Student: The target is a Spirochaetota protein containing a pyridoxamine 5'-phosphate oxidase N-terminal domain, and the binder is a 91-residue minibinder.

Target: MDKYAVLNEVRSLIDEVKFGVLATVDADGYPHQRWMSPVLLPRFPGSLFCVTSEKFGKIAQLEKNPQVSWIFQSMGLDRVATVQGRVEIVRDPMLAAEVQEAIGPRLRVFWKYAEDPSKLVVLETTIEEYQFFAPLKSINEYVKAKAVSYES

Starting binder: SKKKKRTLTIIFTAKSGKELVIEADESYIPMFRIQAEAHGFDLDFDKDITLKLTKSKKKKLNAMADNMLGLNLADFFGEDFEVTDEDERLN

Structure prediction before any mutation:
Amino acid sequence: MDKYAVLNEVRSLIDEVKFGVLATVDADGYPHQRWMSPVLLPRFPGSLFCVTSEKFGKIAQLEKNPQVSWIFQSMGLDRVATVQGRVEIVRDPMLAAEVQEAIGPRLRVFWKYAEDPSKLVVLETTIEEYQFFAPLKSINEYVKAKAVSYES
Amino acid sequence: SKKKKRTLTIIFTAKSGKELVIEADESYIPMFRIQAEAHGFDLDFDKDITLKLTKSKKKKLNAMADNMLGLNLADFFGEDFEVTDEDERLN
């Protein structure tokens, strides 16, 4: 299977379904999972981005245990993608603003009276490995992201 | 109507009167319905939803917001989230 075709199928599925489950590991080694709504930015094809709240212990858990897993499923369950990678807080303010603008059409979180800005934090998952499963098309592929060129 | 782009609105309110607004497109409704039901809330997604952060509800509402959006209501509301009903009742 062409490794670039696999990556494109994963990216296409993520854009289609809009929701995935993010799995993280706490300090005691227990997994935690929640739905998240990530976005893809064309100029960062090896990453996916989402927002979360800053203050609760999730950020501290990610700083200690940055390895994460995502799963995405089509509504008919005929396509499934998994992504494994590392999550970091986006510290570049220009990139963070770009991500927040990309997320905004789908989801806005704000104070009604607009006196204070929202306290959302942008997270970047850098993709290290991914899988794409489409059994009706006889596709079951597992690819390491370092085997994929992003330069052209 | 079906041609009108529909936005789901959920408002979390604290006793102080602070209101956190979540606006999402209608594609979020199936997942939000499942998460609300899983946390014991029977919400009407045909209209704007207002949810008060009472002592009895705030932990479940925070878990719901975390599960469906990765949001921490305690982070947003700060002291307004930490005030107990015991403190509120005595005041």

Where do they meet?

Tutor: The binder's second strand pairs with the target's backbone from R106 to K112, while its helices and a loop cover target W35 and the stretch from T52 to K58. No binder here has been made or tested; structures and outcomes alike are computed.

Student: Is the E23K/L69K variant a gain or a loss for binding?

Tutor: A large predicted loss, with no reliable pose. Binder E23 forms a salt bridge with target R108, and binder L69 rests against target L107. Lysines would put like charges together at the first site and a charge against a hydrophobic side chain at the second.

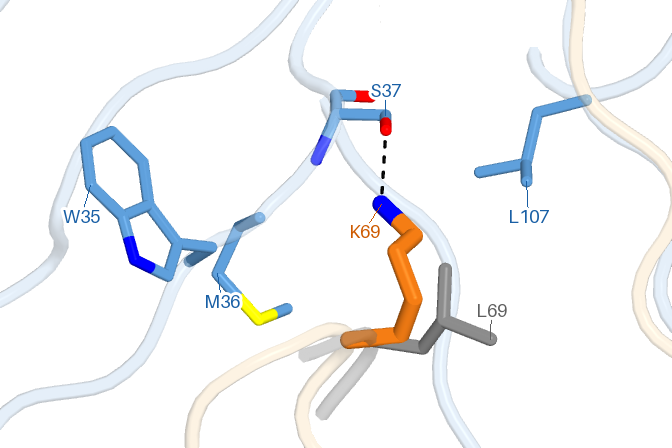
L69K beside target W35, M36, S37 and L107, with the old side chain gray, the new one orange and the target's residues blue. The close-ups each come from a single predicted structure, whose polar contacts are dashed; only those that persist from model to model count as bonds in the text.

Student: Would E23L/D66Y lose grip on the target?

Tutor: Yes, its predicted grip loosens, and its placement is uncertain. Binder E23 and D66 pair with target R108 and K58, and neutral replacements cannot keep those salt bridges.

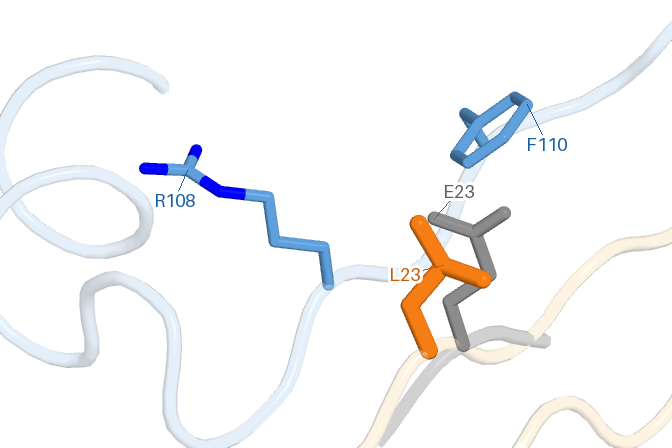
E23L beside target R108 and F110.

Student: Should E23L/L71D go into affinity maturation?

Tutor: No, it is predicted to undermine binding, and no dependable pose emerges. Besides removing the partner of target R108, it puts an acid in the binder's loop near hydrophobic target V109 and L120, which may be costly.

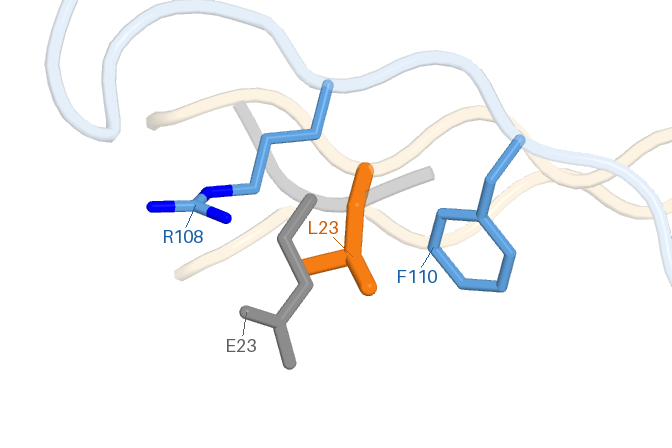
E23L with target R108 and F110.

Student: Does E19R/D66A bind more strongly than the working design?

Tutor: No, predicted binding weakens, and the pose is unresolved. Binder E19 pairs with target K112, which arginine could repel, while alanine cannot bridge to target K58.

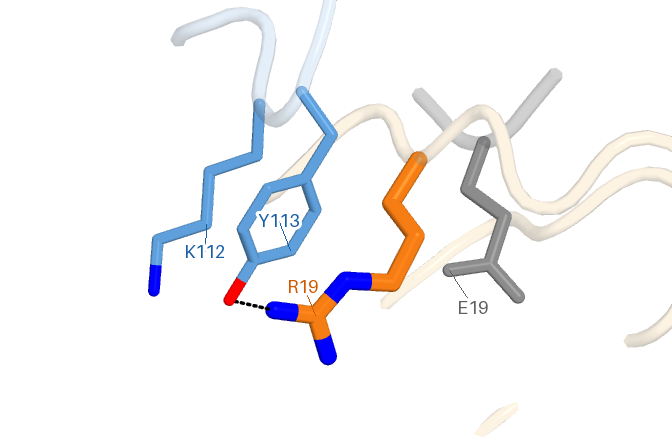
E19R beside target K112 and Y113.

Student: Is L20I/E23P a gain or a loss?

Tutor: A large computed loss, without a trustworthy pose. Binder L20 lies against target V109 and W111, and E23 hydrogen-bonds through its backbone to target R108. Proline lacks the amide hydrogen, so it plausibly disrupts strand pairing, though isoleucine may contribute.

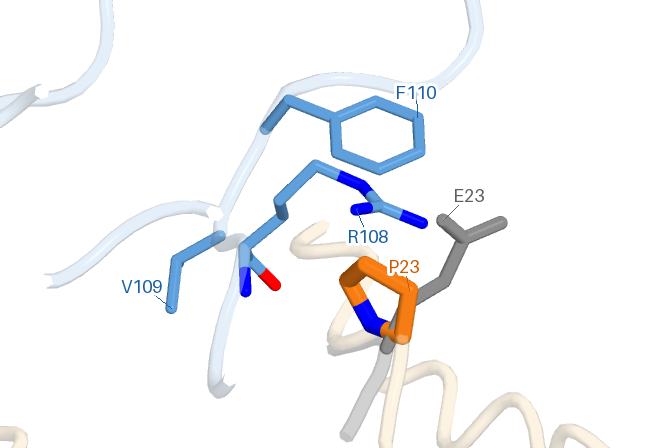
E23P near target R108, V109 and F110, with the variant laid onto the earlier design's pose.

Student: Would E23Y/M31F lose grip?

Tutor: Yes, its modelled grip loosens, and it has no clear placement. Tyrosine removes the binder's charge beside target R108, and rigid phenylalanine may fit between target F19 and W35 less easily than flexible methionine.

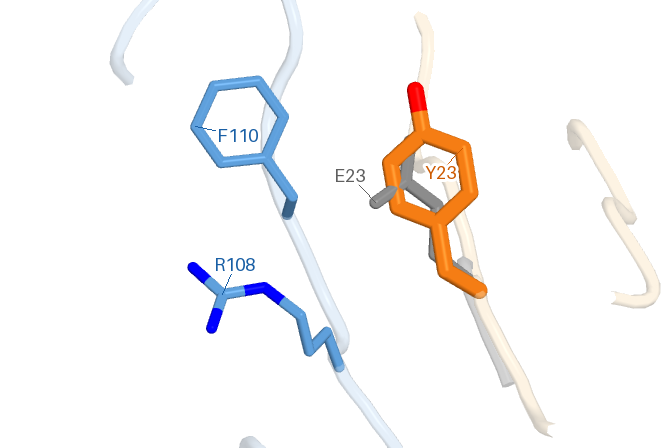
E23Y beside target R108 and F110.

Student: Should Q35E/F77L go into affinity maturation?

Tutor: Yes, it is predicted to boost binding greatly, and it becomes the working design. Binder Q35 only rests on target W35, whereas E35 adds a hydrogen bond, plausibly accepting it from the indole NH. Binder L77 gives up phenylalanine's contact with target W111, and the salt bridge from binder E19 to target K112 disappears. The new hydrogen bond is the likelier benefit, but the mutations come together.

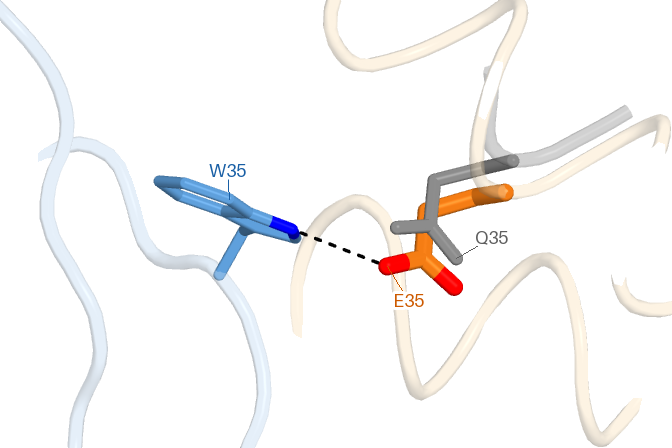
Q35E beside target W35.

Student: Does E19L/M68W bind more strongly than that?

Tutor: No, predicted binding weakens sharply. Binder L19 keeps the backbone bond to target K112, and W68, like methionine, only grazes target W35. Binder N72 and D75 lose contacts with target S53, so the bulky tryptophan may be disturbing the neighbouring loop.

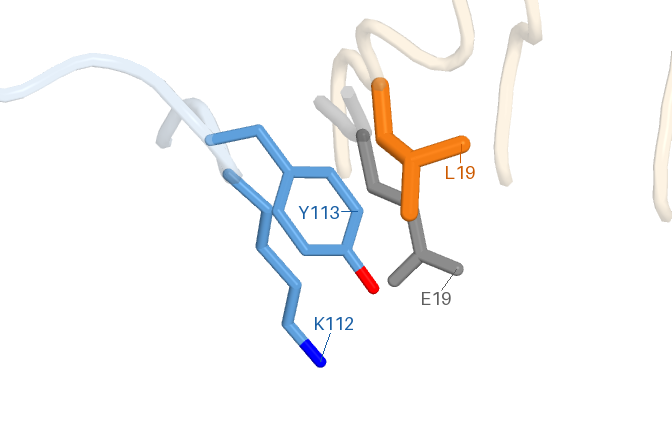
E19L beside target K112 and Y113.

Student: Is E19D/L20I a gain or a loss?

Tutor: A predicted loss. The shorter binder D19 keeps its backbone bond to target K112 but no longer reaches Y113, and I20 loses leucine's faint touch on target W111. Binder D75 also drops a hydrogen bond to target E54. Keeping the charge and hydrophobicity seems insufficient when the shapes change.

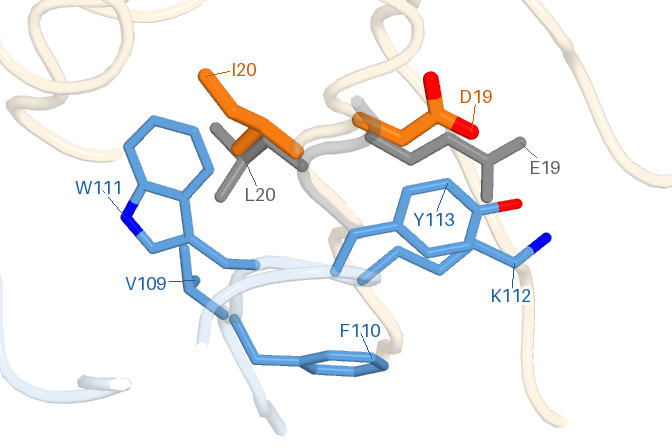
E19D/L20I beside target V109, F110, W111, K112 and Y113.

Student: Would L51I/L77F lose grip?

Tutor: No, its predicted grip tightens, making it the working design. Restored binder F77 lies against target W111, as does binder K18, and E19 regains its salt bridge with target K112. Ring-to-ring packing is an appealing explanation. Binder position 51 has no lasting target contact with either residue, though it could act through the fold.

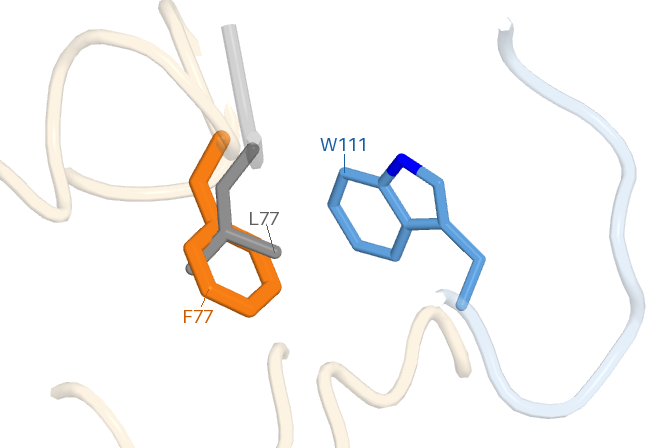
L77F beside target W111.

Student: Should E35F/D66E go into affinity maturation?

Tutor: No, it is predicted to undermine binding badly. Binder F35 still touches target W35 but cannot hydrogen-bond to it, and E66 loses aspartate's salt bridge with target K58. Either loss could matter.

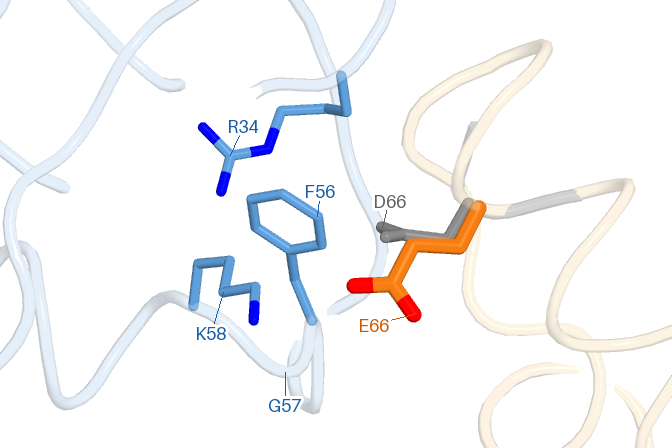
D66E near target R34, F56, G57 and K58.

Student: Does A65M/D66E bind more strongly than the working design?

Tutor: Yes, predicted binding is stronger, and both mutations carry forward. Binder M65, like alanine, has no persistent target contact, and E66 trades the salt bridge for glancing contact with target R34 and K58. Binder L20 gains packing on target F110, and D75 a hydrogen bond to target S53, but the mutated residues' own contacts don't explain the gain. Since D66E is tolerated here, E35F looks the likelier culprit in the previous variant.

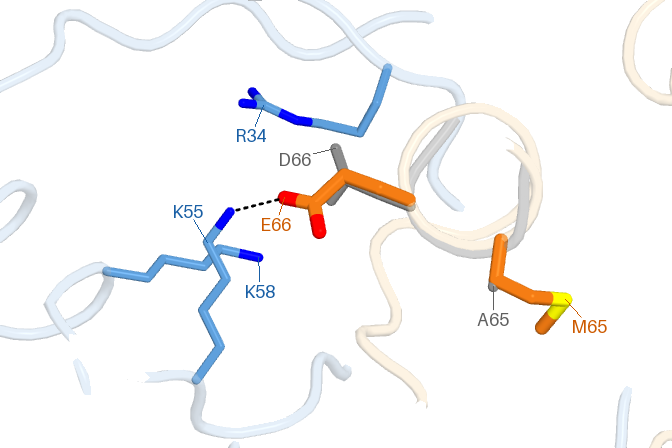
A65M/D66E near target R34, K55 and K58.

Student: Is E19I/Y28S a gain or a loss?

Tutor: A large predicted loss, with no convincing pose. Isoleucine cannot form binder E19's salt bridge with target K112. Binder Y28 lies against target F19, R106 and L107 and hydrogen-bonds to S37, so a small serine probably leaves a gap.

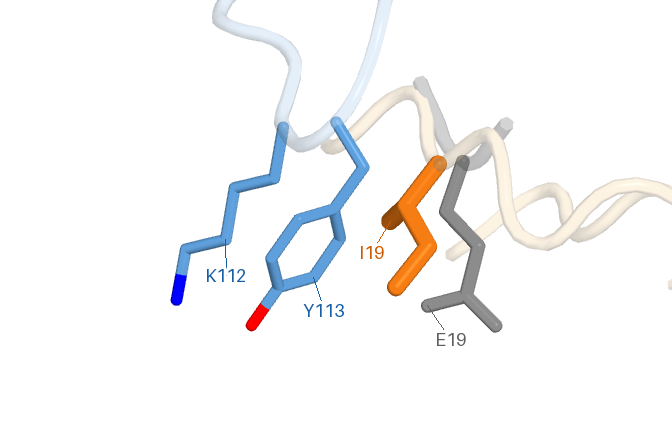
E19I beside target K112 and Y113.

Student: Would E19R/E66N lose grip?

Tutor: Yes, its computed grip loosens greatly. Binder R19 keeps the backbone bond and packing at target K112 but loses the salt bridge, while N66 settles against target F56. Removing two acids and adding a base probably suits this lysine- and arginine-rich surface poorly.

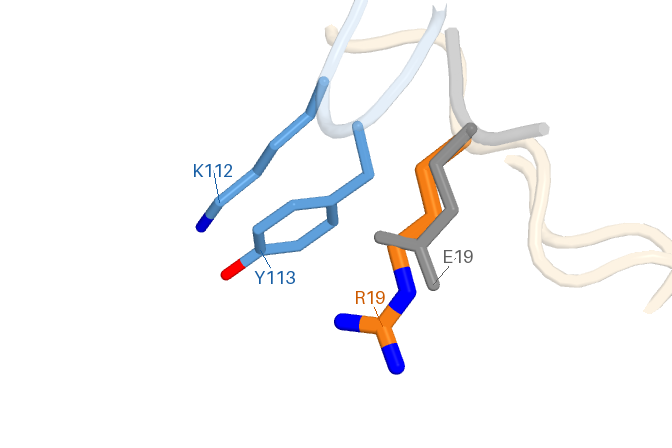
E19R with target K112 and Y113.

Student: Should N67K/D75N go into affinity maturation?

Tutor: No, it is predicted to undermine binding severely. Binder K67 retains the backbone bond to target W35. Binder D75 hydrogen-bonds to target S53 and the backbone of E54 and K55, whereas N75 merely brushes K55. A carboxylate suits a cluster of hydrogen-bond donors, so losing it is the likelier cause, though the added lysine may also hurt.

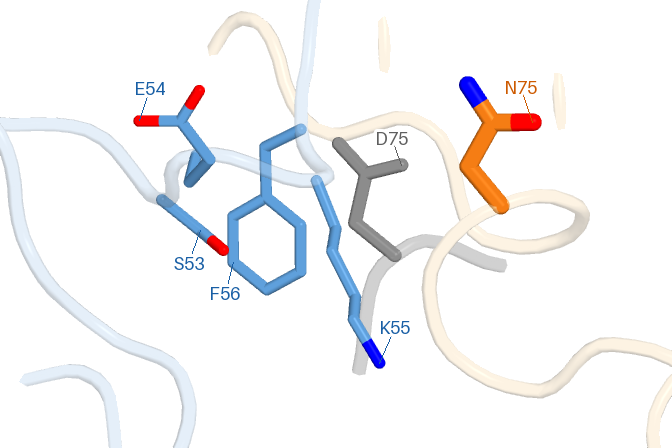
D75N beside target S53, E54, K55 and F56.

Student: Does N67W/L71F bind more strongly than the working design?

Tutor: No, predicted binding weakens. Binder W67 adds packing on target Q33 and R34, and F71 adds target S53 and L120 to leucine's T52 and V109. Yet binder E19, L20 and Y28 lose contacts with target Y113, F110 and S37, respectively. The larger rings may nudge the binder out of its fit.

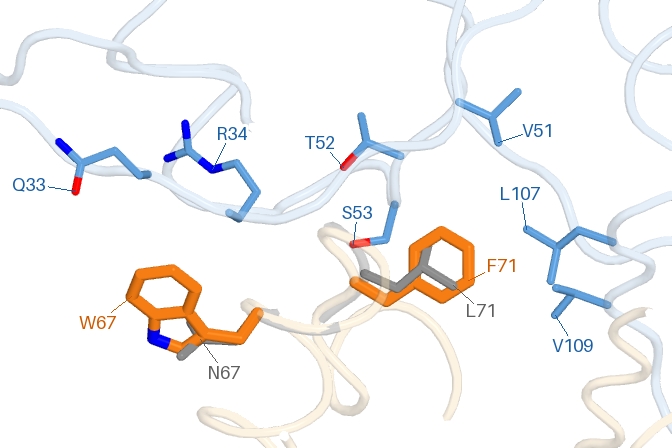
N67W/L71F near target Q33, R34, T52, S53 and V109.

Student: Which design is best overall?

Tutor: The one carrying Q35E/L51I/A65M/D66E, with F77 restored. Its predicted binding is far better than the start's, and its interface is modelled with confidence.

Final binder: SKKKKRTLTIIFTAKSGKELVIEADESYIPMFRIEAEAHGFDLDFDKDITIKLTKSKKKKLNAMMENMLGLNLADFFGEDFEVTDEDERLN

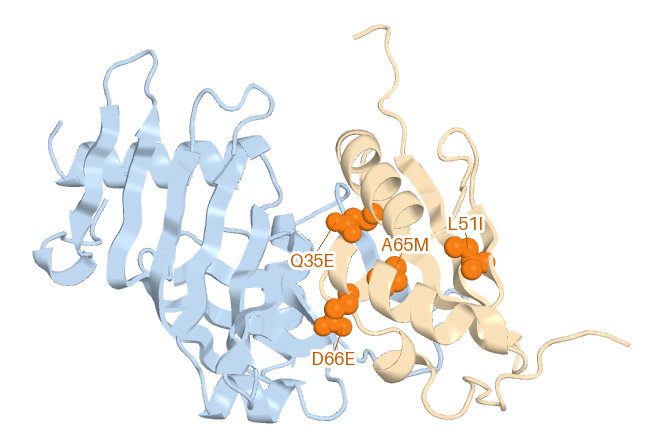
The final complex, with the target pale blue, the binder pale orange and side chains that differ from the start as orange spheres.

Student: What does this target want from a binder?

Tutor: The predictions favor an intact strand, with binder E19, V21, E23 and D25 pairing with target K112, F110, R108 and R106. They favor glutamate at binder 19 beside target K112, glutamate at 35 to hydrogen-bond with target W35, and aspartate at 75 for target S53 to K55. Every variant replacing binder E23 fares worse, although its salt bridge is absent from the final model.

For packing, they favor binder Y28 and M31 against target F19, leucines at 20, 69 and 71 around target L107 and V109, and F76 and F77 against target W111. They disfavor proline in the pairing strand, positive charges facing the target's basic residues, charges on its hydrophobic patches, and extra bulk at binder 67, 68 or 71. Because the mutations come in pairs, each single-position preference remains an inference.